Scientist: The target is the toxin HigB: MIRSFANKETERLFGGGKSHAVPPQLREKALAKLLSVDIATDVRELEAPPSNRLHKLGGKREGQWSISINKQYRVCFGFEGGDAYEVEIVDYH

The starting nanobody, numbered sequentially along its chain, is: QLQLVESGGGLVQAGGSMRLSCAASRNIEDLYVGWHRQAPGKQRELVAKIQGTLTEYADSVKGRFTISRDNTKNTVYLQMNSLKVEDTAVYYCAAFDFKELKQYWGQGTQVTVSS

Predicted complex (target, then binder):
């Protein structure tokens, strides 16, 4: 389950509010990815579908995971004990 | 298309119980269904969800609230026990269909908990 968000725009999208985290045409796809993170009980469940391109992050995000929304946008998150933390949509433009 | 209609809200004293219903216009067995709430001046928050057999709860309601689904009635319930004043909010039913990539919302029902 998602326990915290790293920014308000991602939290608004998940909560059903207006959000600028992604362009409007990507809103439902982004929400689907957030909901997938919310229902996952083990991070490896997010290996499917392969288009998620689940991988661990390094550098400033060391210890975090990433799944793709599309080629530009990703969901970054910490994952521990079946819960997700500091969840945010990131623009990798 | 999916229509969701919440019912069962109202006024209740602290320590009391209340059951909310979310009636759907079609089968919702395969959907991600959640109860959200929004208190005045606060952001809307997910309080309970059901997806398949998975149920999960926000920490603030765990042990007091129970989400359940009756697929024969296309209805999701939120049983709320040991209600507190801080549970006062508008409660919304939401459903997400992964096949359609579409979210649906009900109109909301007010729950007011008095001390």
């Amino acid at each position: 389950m998602i326990r915290s968000f790293a920014n308000k725009e991602t939290e608004r999208l998940f909560g059903g509010g207006k959000s600028h985290a992604v362009p409007p045409q990507l809103r439902e796809k982004a929400l689907a990815k957030l909901l997938s993170v919310d229902i996952a009980t083990d991070v490896r469940e997010l290996e499917a579908p392969p288009s998620n391109r689940l991988h661990k992050l390094g550098g400033k995000r060391e210890g975090q995971w990433s799944i793709s929304i599309n080629k530009q946008y990703r969901v970054c998150f910490g994952f521990e004990g079946g819960d997700a933390y500091e969840v945010e949509i990131v623009d990798y433009h | 298309q999916l229509q969701l209609v919440e019912s069962g809200g109202g006024l209740v004293q602290a320590g009391g119980s209340m059951r909310l219903s979310c009636a759907a216009s079609r089968n919702i067995e395969d959907l991600y269904v959640g109860w959200h709430r929004q208190a005045p001046g606060k952001q809307r928050e997910l309080v309970a969800k059901i997806q398949g057999t998975l149920t999960e709860y926000a920490d603030s309601v765990k042990g007091r609230f129970t989400i359940s689904r009756d697929n024969t009635k296309n209805t999701v319930y939120l049983q709320m026990n040991s209600l507190k004043v801080e549970d006062t909010a508008v409660y919304y039913c939401a459903a997400f269909d992964f096949k359609e990539l579409k979210q649906y919302w009900g109109q909301g029902t007010q729950v007011t908990v008095s001390s």

Colleague: However plausible they look, the structures and binding effects here are computed, not measured.

Scientist: The first round is K49N, in the binder's CDR2. What happens?

Colleague: K49 forms a salt bridge with target D38 and a hydrogen bond to its backbone. The swap is a predicted loss. Asparagine still hydrogen-bonds to D38, but the charge pairing goes, as does binder Q51's contact with target I39, which may explain the cost.

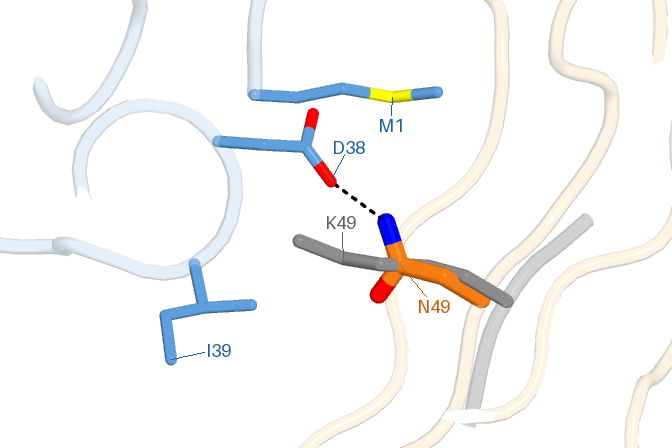
K49N beside target M1, D38 and I39, with the old side chain gray, the new one orange and target residues blue. Only one of the repeated predictions is pictured each time, with dashes for its possible hydrogen bonds; only those that persist from model to model count as bonds in the text.

Scientist: What about L54K, where the leucine rests against target I39?

Colleague: It is predicted to be tolerated, with no real change, so the parent sequence stays. Lysine trades that packing for a salt bridge with target E45, apparently an even exchange.

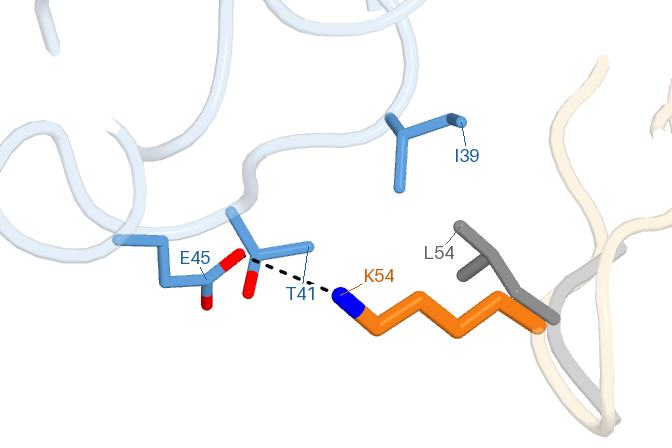
L54K with target I39, T41 and E45.

Scientist: Back at the lysine paired with target D38, how does K49Y fare?

Colleague: It is expected to enhance affinity, and joins the parent sequence. Tyrosine keeps the backbone hydrogen bond and lies against target M1, D38 and I39, while binder E56 gains a salt bridge with target R3. The ring's broad packing probably more than repays the lost charge.

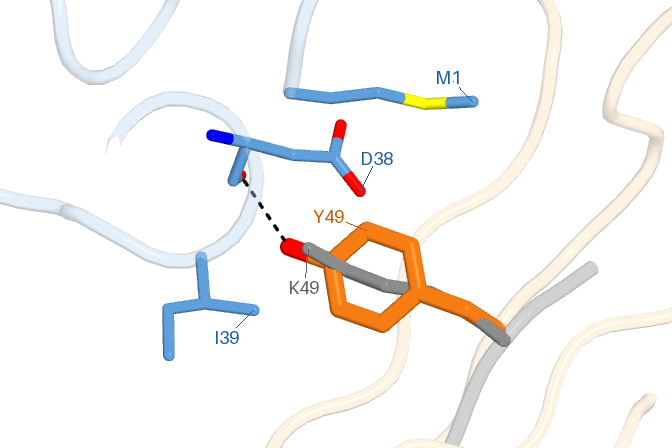
K49Y with target M1, D38 and I39.

Scientist: The next round combines Y49K with Q103E in CDR3.

Colleague: Y49 has the contacts just described, and Q103 touches target L31. The pair is predicted to be severely damaging, and no reliable pose emerges. Since the starting design docks with K49, suspicion falls on Q103E, which may put a charge against a hydrophobic side chain.

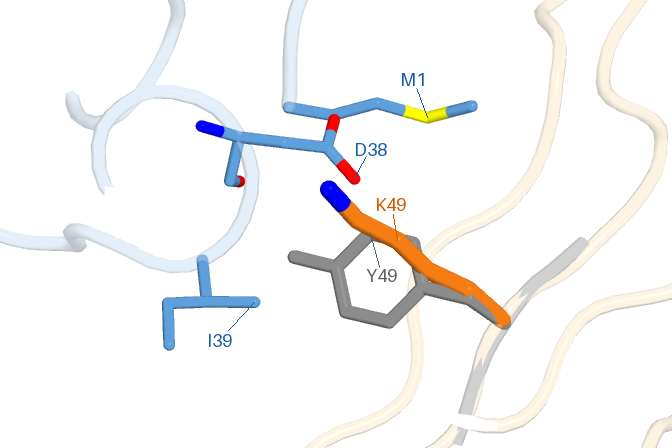
Y49K, overlaid on the earlier pose, with target M1, D38 and I39.

Scientist: Binder F98 sits against target A32 and L35. What does F98I do?

Colleague: It is far inferior by the score, and the binder cannot be placed with confidence. Isoleucine is hydrophobic too, so this stretch of helix seems to need the reach or flat face of the phenyl ring.

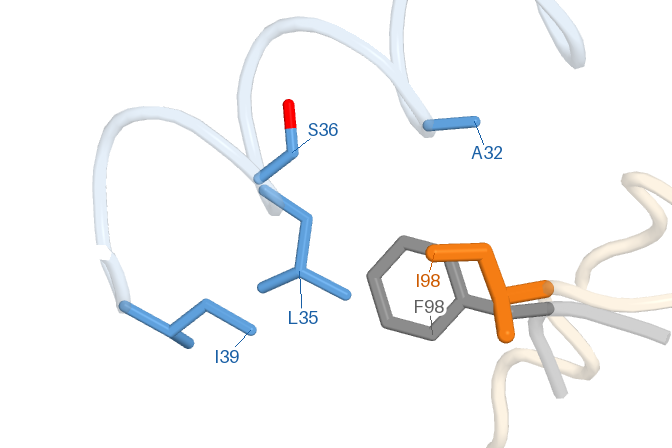
F98I with target A32, L35, S36 and I39.

Scientist: And Y32F together with F98Y?

Colleague: Y32, in CDR1, contacts target L35 and I39 and hydrogen-bonds to D38; F98 covers target A32 and L35. The result is a large predicted loss, with no dependable pose. One swap removes a bonding hydroxyl and the other adds one at a nonpolar patch. Either could be responsible.

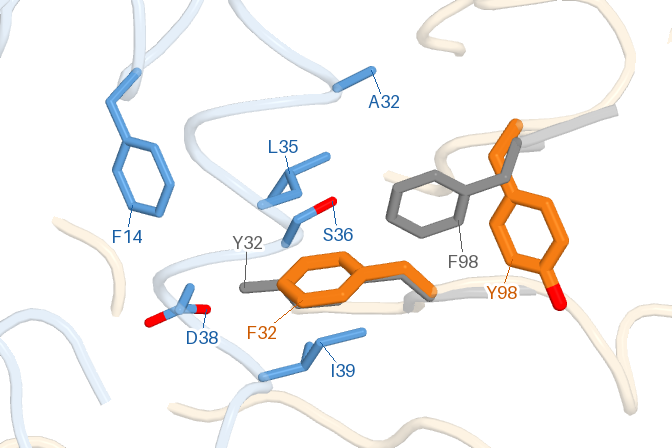
Y32F and F98Y, overlaid on the earlier pose, near target A32, L35, D38 and I39.

Scientist: Q51 in CDR2 touches target I39. How does Q51Y come out?

Colleague: It is expected to reduce affinity sharply. The binder adopts a different pose, with Y51 against target E28 and L31. Perhaps, among these particular binder neighbors, the larger ring is hard to accommodate in the original arrangement.

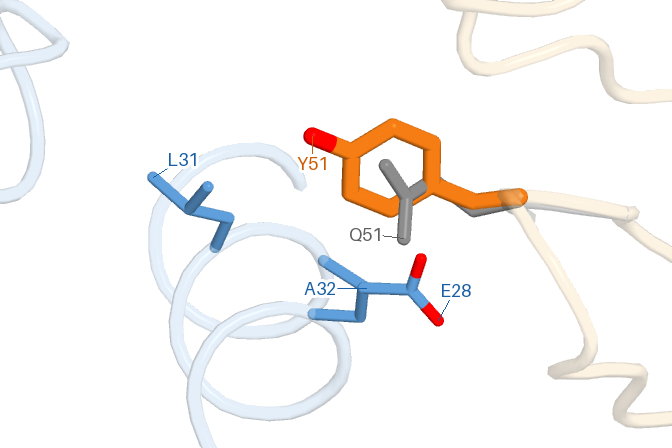
Q51Y with target E28, L31 and A32, the old binder overlaid on the new pose.

Scientist: Suppose Y32F is paired with Y49W.

Colleague: Both tyrosines hydrogen-bond to target D38 and lean on I39. The combination is predicted to be very damaging. F32 keeps its packing without the hydrogen bond, while W49 bonds to D38 but leaves target M1 and I39. The pose shifts, and binder L46 and L54 lose contacts. The missing hydroxyl, the bulkier ring or both may be at fault.

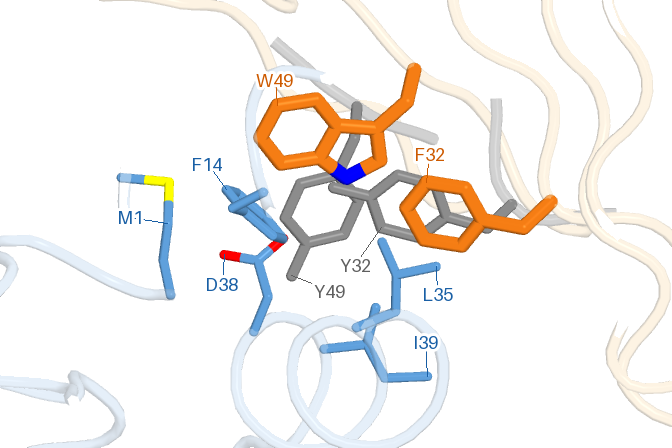
Y32F and Y49W with target M1, F14, L35, D38 and I39.

Scientist: What about Y32W alone, at the tyrosine spanning target L35, D38 and I39?

Colleague: That brings a large predicted loss. Tryptophan still meets L35 and I39 but makes no hydrogen bond to D38. The binder shifts, and its E56 loses the salt bridge with target R3. An aromatic ring alone appears insufficient here.

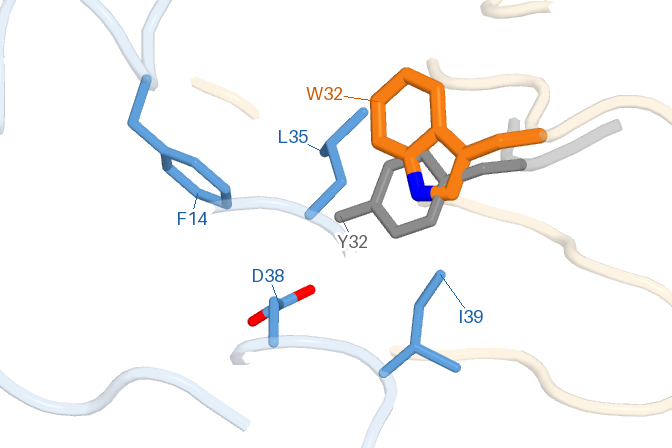
Y32W with target F14, L35, D38 and I39.

Scientist: This round has L54Q and F98I.

Colleague: In the parent sequence, L54 contacts target I39 and T41, and F98 contacts A32 and L35. By the score the variant is far inferior, and its placement is uncertain. F98I does similar harm alone, so this says little about glutamine at 54.

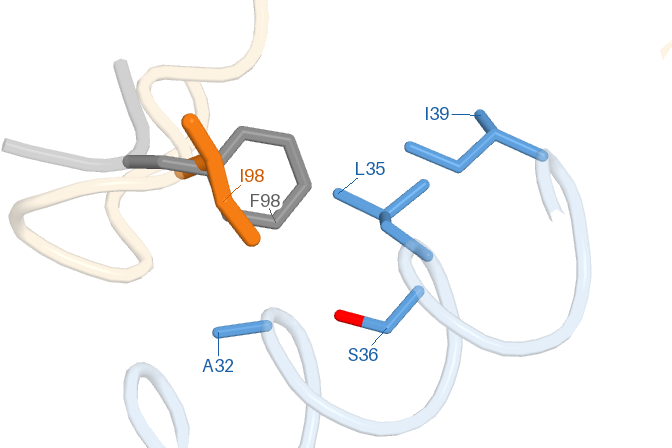
F98I, overlaid on the earlier pose, with target A32, L35, S36 and I39.

Scientist: Binder A58 only grazes target M1 and R3. What comes of A58Y?

Colleague: The swap is predicted to be damaging. Tyrosine settles against M1, but binder L46 loses its own M1 contact, L54 leaves target T41, and E56 no longer pairs with target R3. The added bulk seems to disrupt more than it contributes.

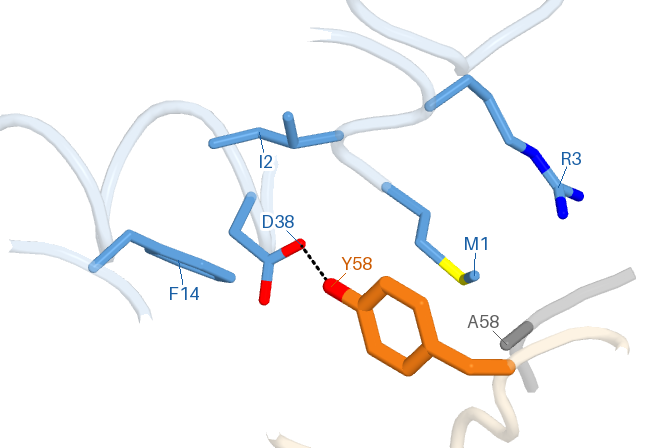
A58Y with target M1, I2, R3, F14 and D38.

Scientist: The binder's own L31, in CDR1, has no consistent target contact. How about L31F?

Colleague: It is a predicted gain and enters the parent sequence. Phenylalanine has no consistent contact either, although neighboring Y32 now also packs against target D38. An indirect effect on the loop is possible, but the contacts do not really explain the result.

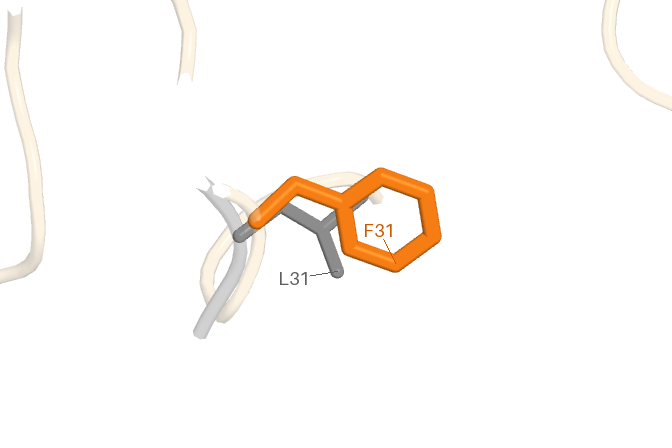
L31F in the binder, with no target residue near enough to draw.

Scientist: What does Q51D do at the glutamine touching target I39?

Colleague: Affinity is expected to fall steeply, and no trustworthy pose is found. A short, charged side chain is probably a poor partner for that hydrophobic residue.

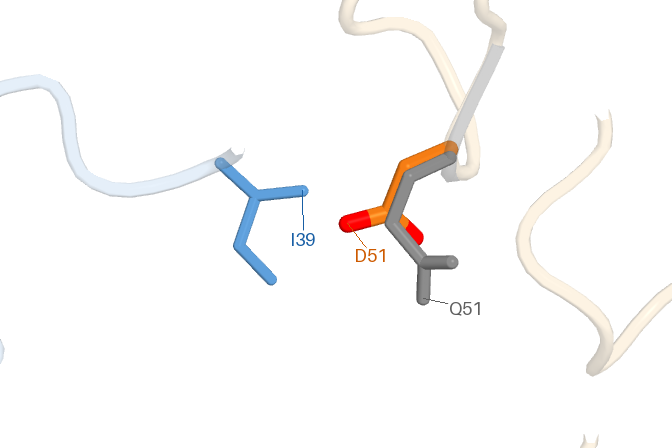
Q51D, overlaid on the earlier pose, with target I39.

Scientist: Next come Y32L and A58Q together.

Colleague: Y32 lies against target L35, D38 and I39, with its hydrogen bond to D38, while A58 just brushes M1 and R3. The predicted loss is large, leaving the pose unresolved. Leucine lacks both ring and hydroxyl, which could explain it, but the two swaps cannot be separated.

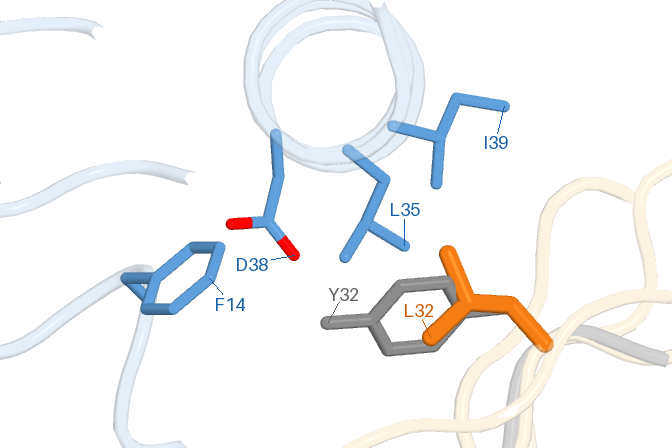
Y32L, overlaid on the earlier pose, with target F14, L35, D38 and I39.

Scientist: And Q51Y with L54K? Both old residues touch target I39, and L54 also reaches T41.

Colleague: Together they are predicted to be advantageous, and both pass into the parent sequence. Y51 rests on I39, while K54 hydrogen-bonds to the I39 backbone and contacts T41. Singly, in earlier parent sequences, Q51Y scores far worse and L54K is neutral. Lysine's hydrogen bond may hold the binder where the ring can fit, though the changed background, including F31, could also matter.

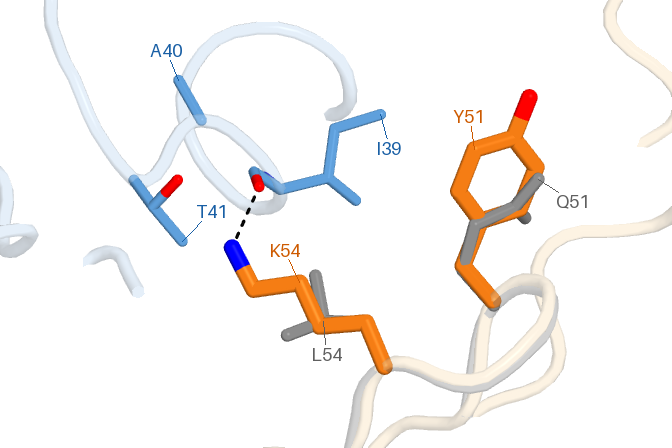
Q51Y and L54K with target I39, A40 and T41.

Scientist: F96 in CDR3 covers target L31, A32 and L35. What happens with F96M?

Colleague: It is predicted to be strongly damaging. Methionine touches the same residues, so the contacts alone do not account for it. A rigid ring may fill that surface better than a flexible chain.

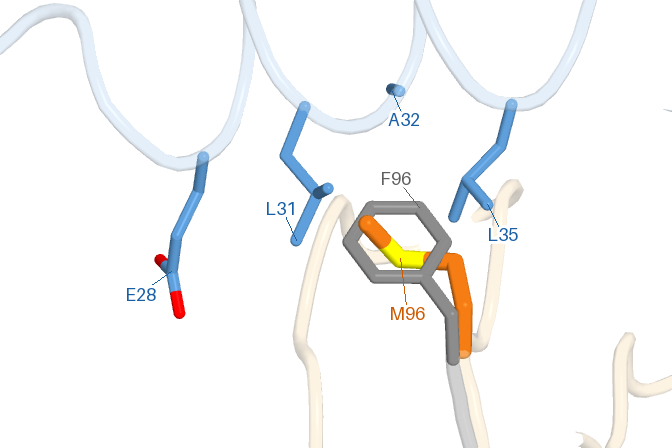
F96M with target E28, L31, A32 and L35.

Scientist: How about K54V, at the lysine that meets target T41 and the I39 backbone?

Colleague: That variant is far inferior by the score. The pose changes, placing V54 against target E28 and K29. Valine's side chain cannot hydrogen-bond, which fits the idea that binder Y51 relies on K54 to hold this arrangement.

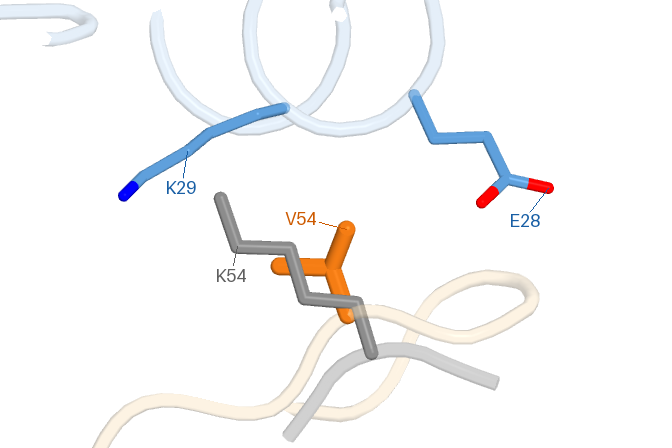
K54V with target E28 and K29, the old binder overlaid on the new pose.

Scientist: Which design ranks highest overall?

Colleague: The one carrying L31F, K49Y, Q51Y and L54K. It is far superior to the start by the score, with a confidently predicted interface: QLQLVESGGGLVQAGGSMRLSCAASRNIEDFYVGWHRQAPGKQRELVAYIYGTKTEYADSVKGRFTISRDNTKNTVYLQMNSLKVEDTAVYYCAAFDFKELKQYWGQGTQVTVSS

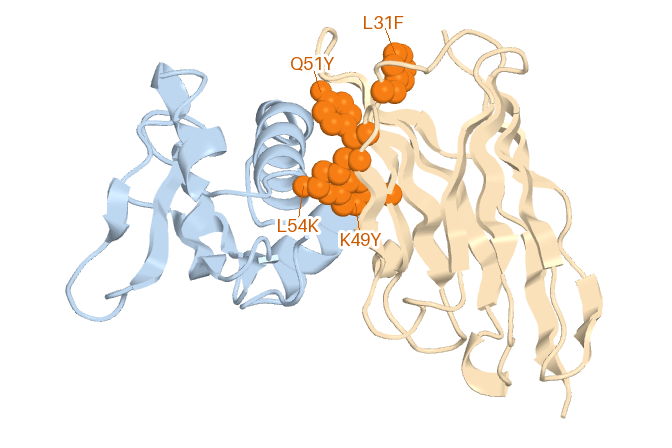
The final complex, with the target pale blue, the binder pale orange and side chains that differ from the start as orange spheres.

Scientist: So what does HigB want from a binder?

Colleague: The predictions favor aromatic rings along the helical surface formed by target L31, A32, L35 and I39, with hydrogen bonds around D38. In the binder, that means phenylalanine at 96 and 98, and tyrosine at 32 and 49, where it both packs and hydrogen-bonds. Tyrosine at 51 is favored when lysine at 54 accompanies it, and phenylalanine at 31 seems to help indirectly. Acidic E56 and D59 pair with target R3, although no swap tests them.

They disfavor replacing the CDR3 rings with nonaromatic chains, giving up tyrosine at 32, and putting asparagine at 49 or a bulky ring at 58. Negative charge beside the hydrophobic patch also looks best avoided, at 51 and probably at 103.